Substitutions in a minibinder against a DUF218 domain protein

The target is a DUF218 domain-containing protein from Stappiaceae.

Target sequence: MQSRKHPQRPADAIVLLGAAVWTGGRPSPTLLRRIEHAAALYHAGAAPIIVGCGGLGNHPPAEAEVMKRELIALGVPQSAIRTEPRSRNTLENAVFSARILRREKLENTLIVSDRYHLPRAVLCFQTLGFSATGSGPGRSVSNTPLNRWLYACLRETVAYPLYLVKLRAIRKRSGI

Starting binder sequence: MSLKFFIYMLMKILVQALKVIAEEIGISTKKLDSIDSFLSEEARKANEGNLEEFDEMNYESKL

The two are predicted to dock like this:
């Protein structure tokens, strides 16, 4: 393939997907590295807006609220941040953030999560009609132990075909 | 990460997959929820005080 020689155009929005919030409202290491990746992309000019997605998990507050707090601390202006604080799984991340994206006419999306999760996440956004690409830390950047990374890859291997079916059924029910 | 913990977490992947299937065909997930809770507790015990690792992986077991 041709090597890329031109600056990439900015996406309309970064869509930041969640991970665990620990007791005391602390982001887990997984959530923190995703937040940091999104902030770095924002500061590099990859998109003018970040949509933080994720509701209440095992511990308050909602993931999106932790994202907003941490992004502000990383220098992202509050005016650039949107929160979707109700989603509880990858499909809901896509469906609920889509409402924000469509209302604001944000069509080109850059989905931020760990690399192992991006195929399933991008699939969801593409199925809902967005131009979606993924970006996120790999194992070496994340310092994630090999067994943790392999577990996540195995989970995604199981989840991806299930999501292919799930997304097709949703299109059928909606008359698409 | 102990082998026992890893096996319980792999079992949770399977249970979560079955829950997705049950939802798609419209049947109750209550028995699967009970099995999932049992596996979470056994995984927590097997992780022997590394509660933060358990908490993170248990959260991520959901699909």
């Amino acid at each position: 393939m041709q090597s890329r020689k031109h600056p990439q155009r900015p996406a309309d929005a970064i869509v930041l997907l969640g991970a665990a919030v620990w007791t005391g409202g602390r982001p887990s290491p997984t959530l923190l590295r995703r937040i940091e990746h999104a902030a770095a992309l924002y500061h590099a000019g990859a998109a003018p807006i970040i949509v933080g997605c994720g509701g209440l998990g095992n511990h308050p507050p909602a993931e999106a609220e932790v994202m907003k707090r941490e992004l502000i601390a990383l220098g992202v202006p509050q005016s650039a941040i949107r929160t979707e604080p109700r989603s509880r799984n990858t499909l809901e991340n896509a469906v609920f953030s889509a409402r924000i994206l469509r209302r604001e006419k944000l069509e080109n999306t850059l989905i931020v999560s760990d690399r192992y999760h991006l195929p399933r996440a991008v699939l969801c956004f593409q199925t809902l009609g967005f131009s979606a690409t993924g970006s996120g830390p790999g194992r070496s950047v994340s310092n994630t132990p090999l067994n943790r990374w392999l577990y996540a890859c195995l989970r995604e291997t199981v989840a991806y075909p299930l999501y292919l079916v799930k997304l097709r059924a949703i299109r059928k029910r909606s008359g698409i | 990460m102990s082998l026992k913990f890893f096996i319980y977490m792999l079992m949770k992947i399977l249970v979560q997959a079955l829950k997705v299937i049950a939802e798609e065909i419209g049947i109750s997930t209550k028995k699967l929820d009970s099995i999932d809770s049992f596996l979470s507790e056994e995984a927590r015990k097997a992780n022997e005080g590394n509660l933060e690792e358990f908490d993170e992986m248990n959260y991520e077991s959901k699909l």

The structures and binding effects reported here, however plausible, are only computed predictions.

1. Binder E24, in helix 1, rests against target K166. Is any binding benefit predicted from E24I over the starting design? Yes, a predicted benefit, and the variant becomes the incumbent, the best design so far. I24 packs against target V165 as well as K166, while binder E23 picks up a salt bridge to K166. A hydrophobic side chain probably suits the surface formed by the valine and the lysine's carbon chain.

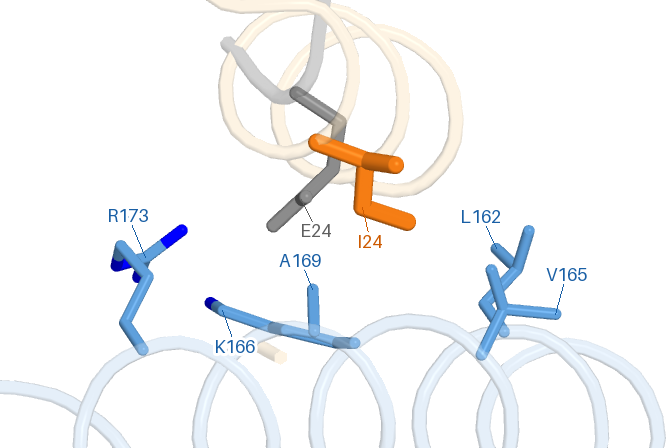
E24I near target V165 and K166, with the old side chain gray, the new one orange and target residues blue. In every panel, a dashed line is a polar contact in that particular model; the description keeps to bonds found in a majority of the models.

2. Binder D55, in helix 3, hydrogen-bonds to target N58 and H59. Is D55H a predicted upgrade over the incumbent? Yes, it's an upgrade, and it is carried forward. In this model H55 gives up those bonds and only grazes target W22, so the contacts do not explain the gain.

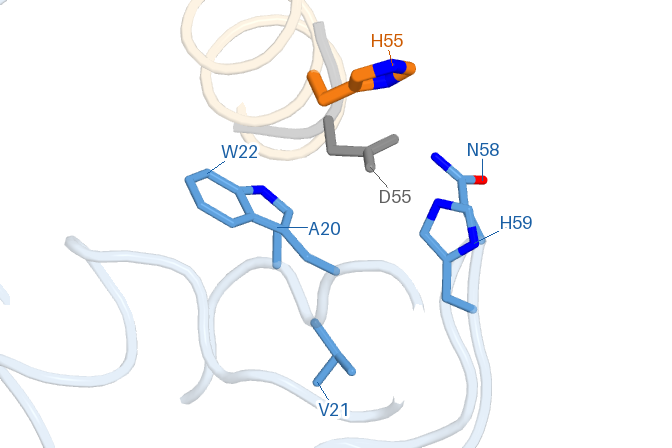
D55H with target W22, N58 and H59.

3. Binder I21, in helix 1, lies against target L162. Does I21W send predicted binding up, down or nowhere? Nowhere much, so the incumbent stays. W21 reaches target V165 as well as L162, which suggests that this spot has room for a large ring but offers little reward for it.

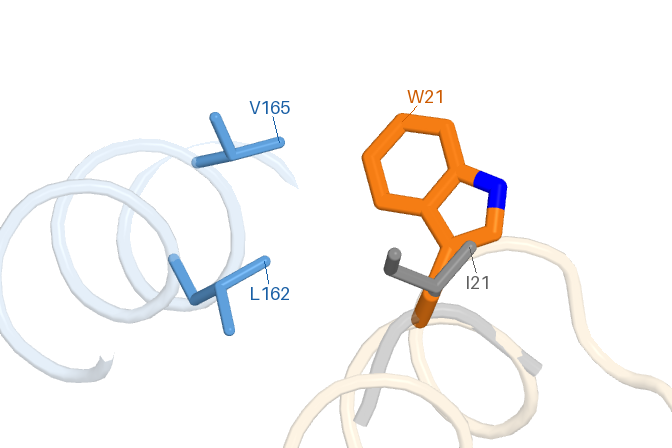
I21W beside target L162 and V165.

4. Binder V20 touches target L162. Binder Y59 lies on target A19 and A20 and hydrogen-bonds to target E63, while the binder's terminal L63 packs against target R155 and A159. Is V20E/Y59R/L63F expected to keep, gain or lose binding? It is likely to gain, and it becomes the incumbent. E20 adds a salt bridge to target K166. R59 forms one with target E63 and bonds to the target's G18 backbone. F63 extends its packing to target V158, and its backbone bonds to target T90, R120 and Y163. Both charge pairing and fuller packing could help, but no single substitution can be credited.

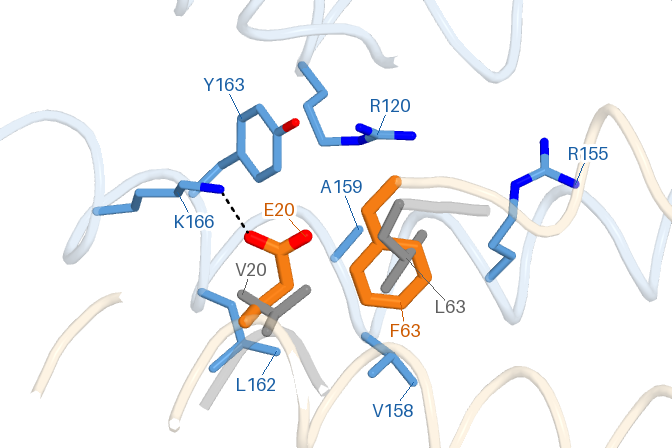
L63F and V20E with target R155, V158, A159, L162 and K166.

5. Binder K62, in the closing loop, only brushes target R88, R120 and R155. What consequence does K62Q have for predicted binding? Essentially none, and K62 stays. Q62 hydrogen-bonds to the backbone of target R88 and removes a positive charge near those arginines, but apparently neither change counts for much.

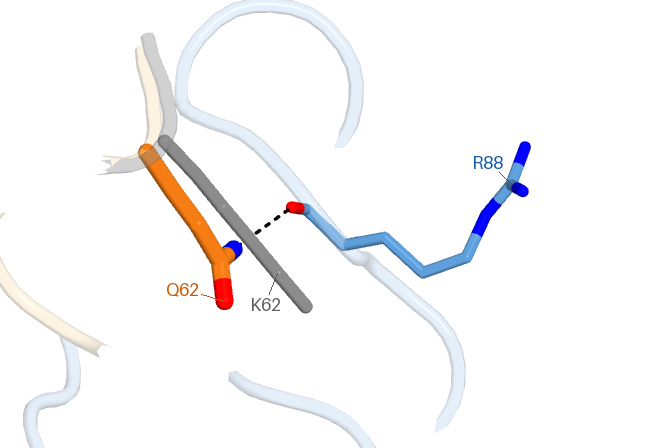
K62Q next to target R88.

6. Binder E56, in helix 3, packs on target W22 and S28, hydrogen-bonds to target T30 and pairs with target R148. What is the predicted effect of E56I? None, so the incumbent stands. I56 loses the polar bonds but sits against target W22, S28 and R148. Either the packing makes up for those bonds, or they contribute little.

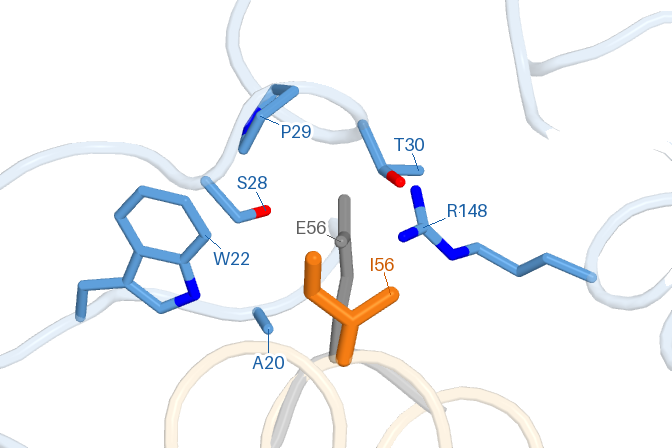
E56I among target W22, S28, T30 and R148.

7. Binder M1 skims target N147 and R148, binder E56 bonds to target T30 and R148, and binder F63 sits against target R155, V158 and A159. Does M1Y/E56Q/F63Y bring any predicted benefit? None. It's a large liability and is dropped. Y1 hardly meets the target, Q56 keeps the T30 bonds without the salt bridge, and Y63 loses contact with V158. Since E56I shed the same salt bridge harmlessly, a hydroxyl poorly suited to the surroundings of position 63 is a plausible cause, though it is not tested alone.

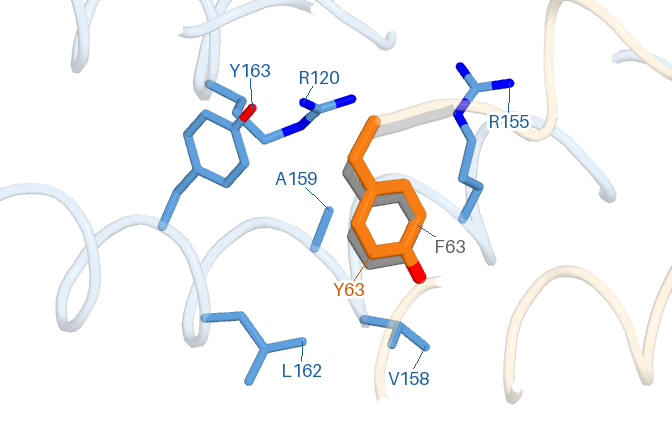
F63Y with target R120, R155, V158, A159 and Y163.

8. Binder M9, in helix 1, packs on target Y151 and bonds to it through the backbone. Binder E53 touches target R148, and binder R59 pairs with target E63. Is M9Q/E53D/R59Y a predicted upgrade? No, it's a steep downgrade, and the incumbent stays. Q9 still touches Y151 but loses the bond, D53 gains a salt bridge to R148, and Y59 has only a hydrogen bond in place of the charge pair with E63. The changes at 9 and 59 are both reasonable suspects, but this trial cannot separate the effects.

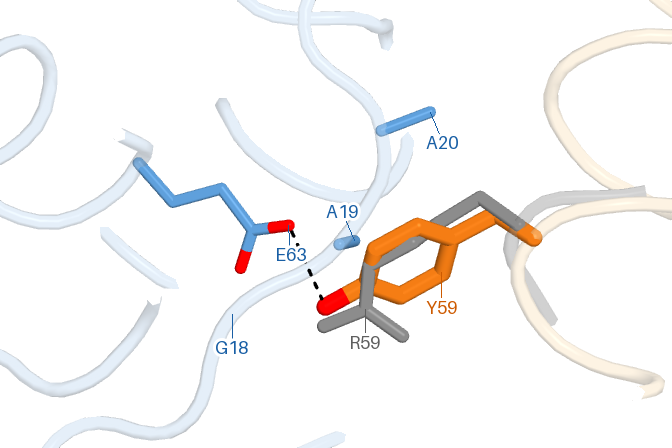
R59Y with target G18, A19, A20 and E63.

9. Binder E60, in helix 3, forms salt bridges with target R34 and R155 and a hydrogen bond with target Y116. Is predicted binding up, down or flat with E60M? Flat, and E60 stays. M60 trades those side-chain bonds for packing on target R148 and Y151, keeping its backbone bond to R155. Charged groups pay a price for leaving water, which may be why the bridges are so replaceable.

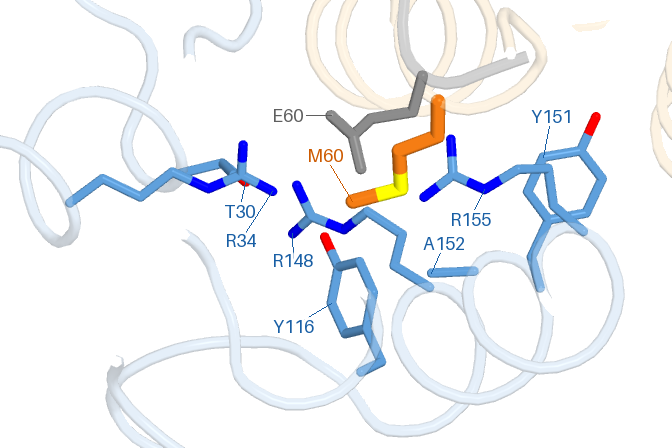
E60M with target R34, Y116, R148, Y151 and R155.

10. Binder I13, in helix 1, nestles among target Y151, L154, R155 and V158. Should the I13F variant be expected to keep, gain or lose binding? It is likely to lose a great deal, and it is set aside. F13 touches the same residues, so the contacts alone give no explanation. The larger, flat ring may fit poorly where isoleucine lets the two helices sit close.

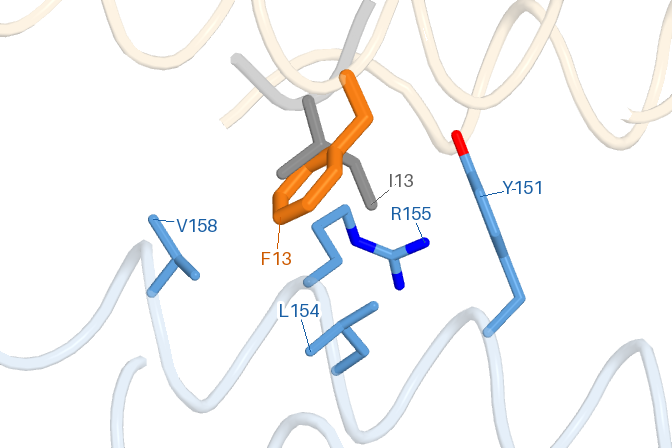
I13F against target Y151, L154, R155 and V158.

11. Binder M9 lies on target Y151, binder E52 packs on target W22 and pairs with target R26, and binder F63 packs on target R155, V158 and A159. What does M9E/E52Q/F63H do to predicted binding? It becomes far weaker, and the incumbent remains. The variant cannot be placed reliably on the target, so its contacts are unknown. Making two hydrophobic contact residues polar while removing a charge pair could account for this, with each one's share unresolved.

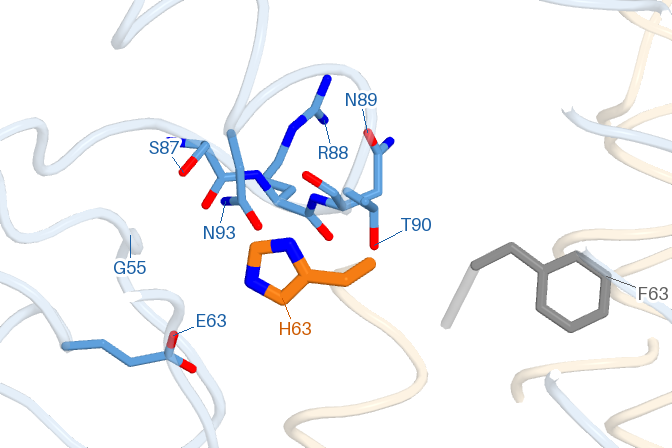
F63H, with the variant laid onto the earlier design's pose, near target E63, R88, N89 and T90.

12. Binder E20, in helix 1, touches target L162 and forms a salt bridge with target K166. What verdict describes the predicted effect of E20N? Neutral, so E20 is retained. N20 still touches L162 and hydrogen-bonds to K166, suggesting that a negative charge is not required here.

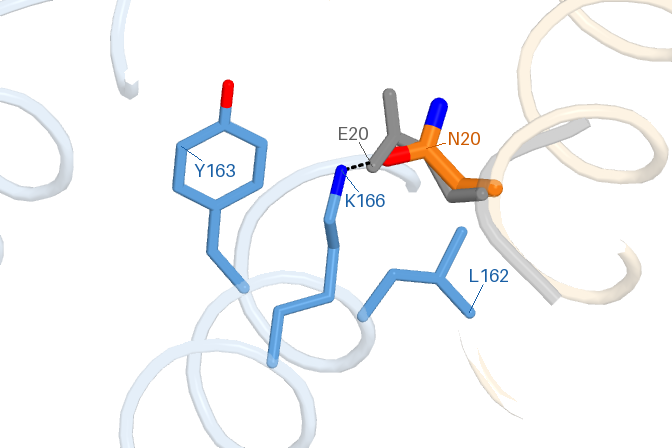
E20N with target L162, Y163 and K166.

13. Is there any predicted benefit from E20A, which cuts that same binder glutamate, with its contacts to target L162 and K166, back to a methyl group? No benefit, no harm, and the incumbent holds. A20 keeps the L162 contact with no bond to K166. That bond therefore looks dispensable, which hints that the gain in trial 4 owes more to Y59R, L63F or both.

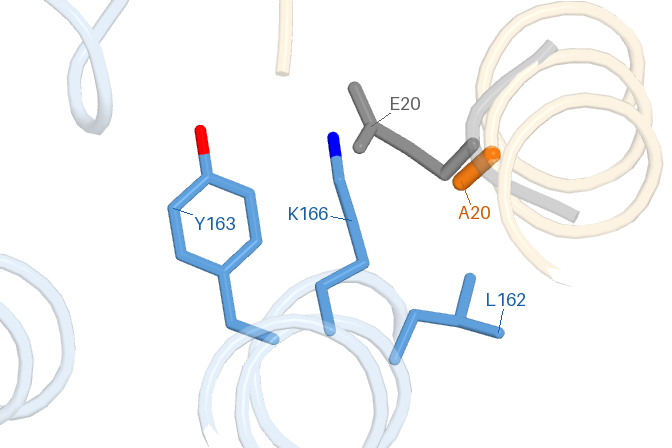
E20A with target L162, Y163 and K166.

14. Binder I21 packs against target L162. Is I21V a predicted upgrade over the incumbent? No, it's a sideways move, and I21 stays. The shorter V21 scarcely reaches L162. With both valine and tryptophan tolerated, this position probably lies at the margin of the interface.

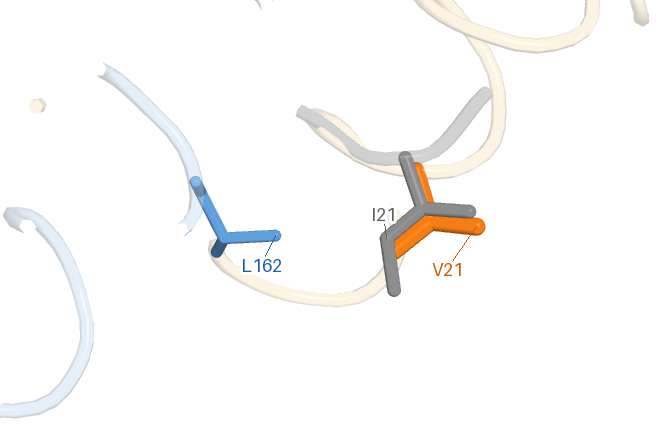
I21V beside target L162.

15. Binder F6, in helix 1, lightly touches target Y151. In helix 3, binder M57 packs on target R148 and Y151, and binder R59 bonds to target G18 and E63. Does predicted binding go up, go down or stay flat with F6R/M57Q/R59K? Down, sharply, and the variant is discarded. No trustworthy bound structure emerges. Polar replacements may spoil the packing around Y151, and lysine keeps arginine's charge without its broad hydrogen-bonding group, but none of these effects is isolated.

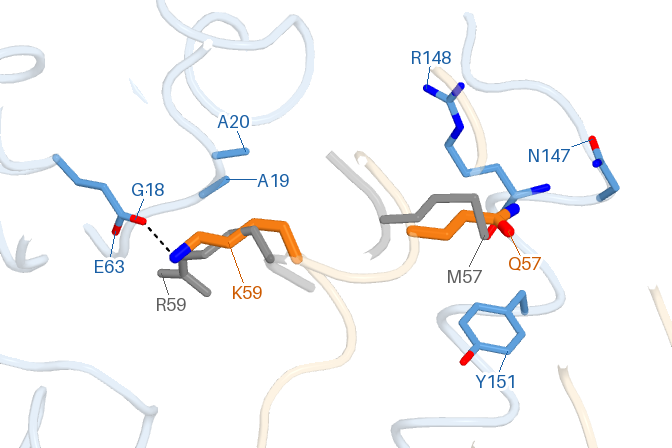
R59K and M57Q with target G18, A19, A20, E63, R148 and Y151.

16. Binder E56 sits against target W22 and S28 and bonds to target T30 and R148. Is E56Y expected to keep, gain or lose binding? It is likely to lose, so E56 stays. Y56 packs on target S28, T30 and R148 and still hydrogen-bonds to T30, but gives up W22 and the bond to the T30 backbone. Binder E60 also loses its bridge to target R34. Since uncharged isoleucine is tolerated, the ring's bulk is a likelier cause than the missing charge.

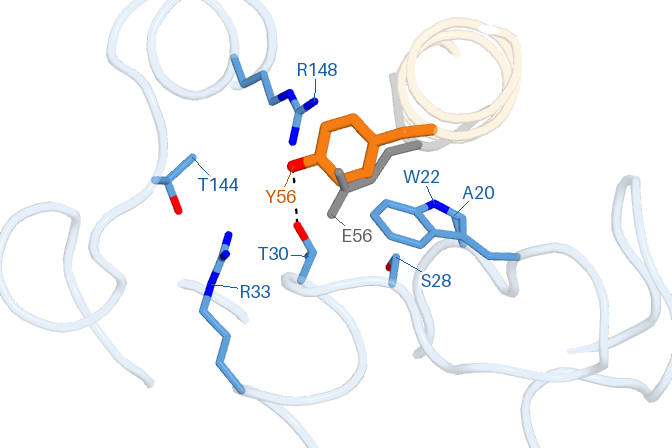
E56Y among target W22, S28, T30 and R148.

17. Binder M9 meets target Y151 with both side chain and backbone. What consequence does M9P have for predicted binding? Binding becomes much weaker, and the incumbent is kept. P9 retains both kinds of contact with Y151, so the trouble may lie within the binder. Proline lacks the backbone NH that a helix needs and probably strains helix 1. It also offers less surface than methionine for covering the tyrosine.

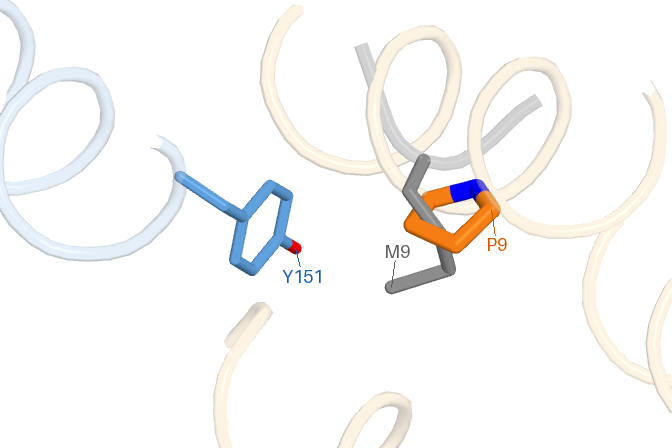
M9P against target Y151.

18. Binder E52, in helix 3, rests on target W22 and forms a salt bridge with target R26. What is predicted for binding with E52R? Decline, so E52 is retained. R52 still packs on W22 but puts a positive charge beside R26. Turning an attraction into a repulsion is the likely reason.

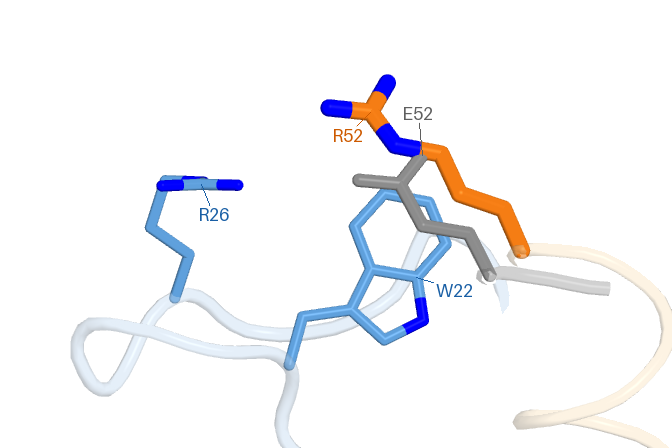
E52R with target W22 and R26.

19. Binder E60 pairs with target R34 and R155 and bonds to target Y116. Does E60R offer any predicted benefit? Neither benefit nor harm, and the incumbent stays. R60 takes different partners, bonding to the backbones of target G55, L56, S87 and R88 and pairing with target E63, though it lies near the like charge of R88. These contacts may offset the lost ones, so the tie need not mean that arginine suits the glutamate's original spot.

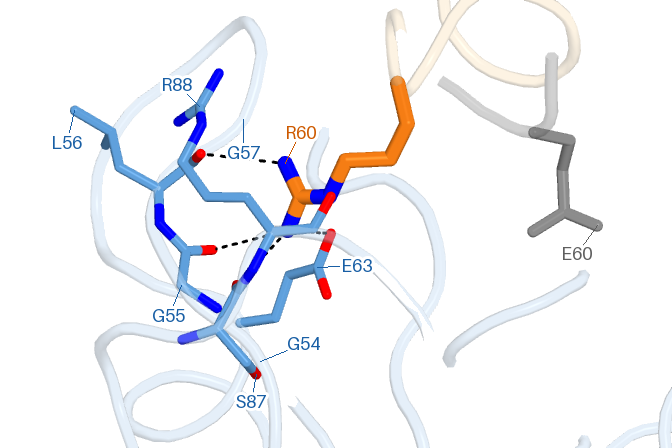
E60R, with the old binder laid onto the new pose, near target G55, L56, E63, S87 and R88.

The best design overall is the incumbent from trial 4, carrying V20E/E24I/D55H/Y59R/L63F. It is predicted to bind far better than the start, with a confidently modelled interface.

Final binder sequence: MSLKFFIYMLMKILVQALKEIAEIIGISTKKLDSIDSFLSEEARKANEGNLEEFHEMNRESKF

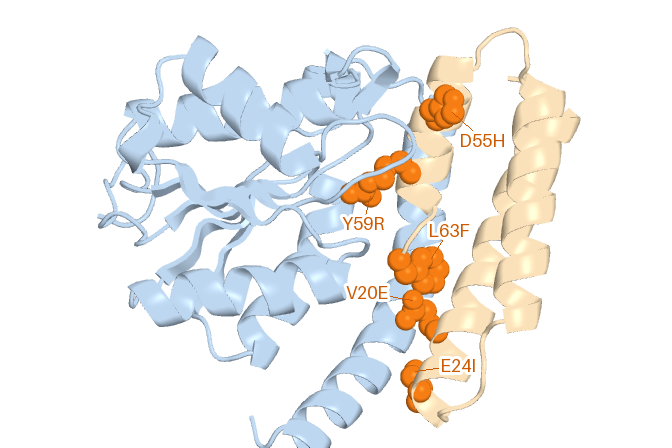
The whole final complex, with the target pale blue, the binder pale orange and side chains that differ from the start as orange spheres.

Along the target helix running from Y151 to K166, the predictions favor well-fitted hydrophobic side chains from binder helix 1: methionine at 9 against target Y151, isoleucine at 13 against target Y151, L154, R155 and V158, and isoleucine at 24 against target V165 and K166. Binder L10 and M57 also cover Y151, though neither is changed alone.

At the binder's other end, they favor an acid at 52 facing target R26 and histidine at 55, which meets target N58 and H59 in the final model although the reason for its advantage is unclear. They also favor arginine at 59 toward target E63 and phenylalanine at 63 against target R155, V158 and A159, with the caution that these two are only ever changed alongside other residues.

Binder positions 20, 21, 60 and 62 tolerate the alternatives tried, and 56 accepts glutamate or isoleucine, so several modelled salt bridges appear optional. The predictions argue against phenylalanine at 13, tyrosine at 56, proline at 9 and a positive charge at 52.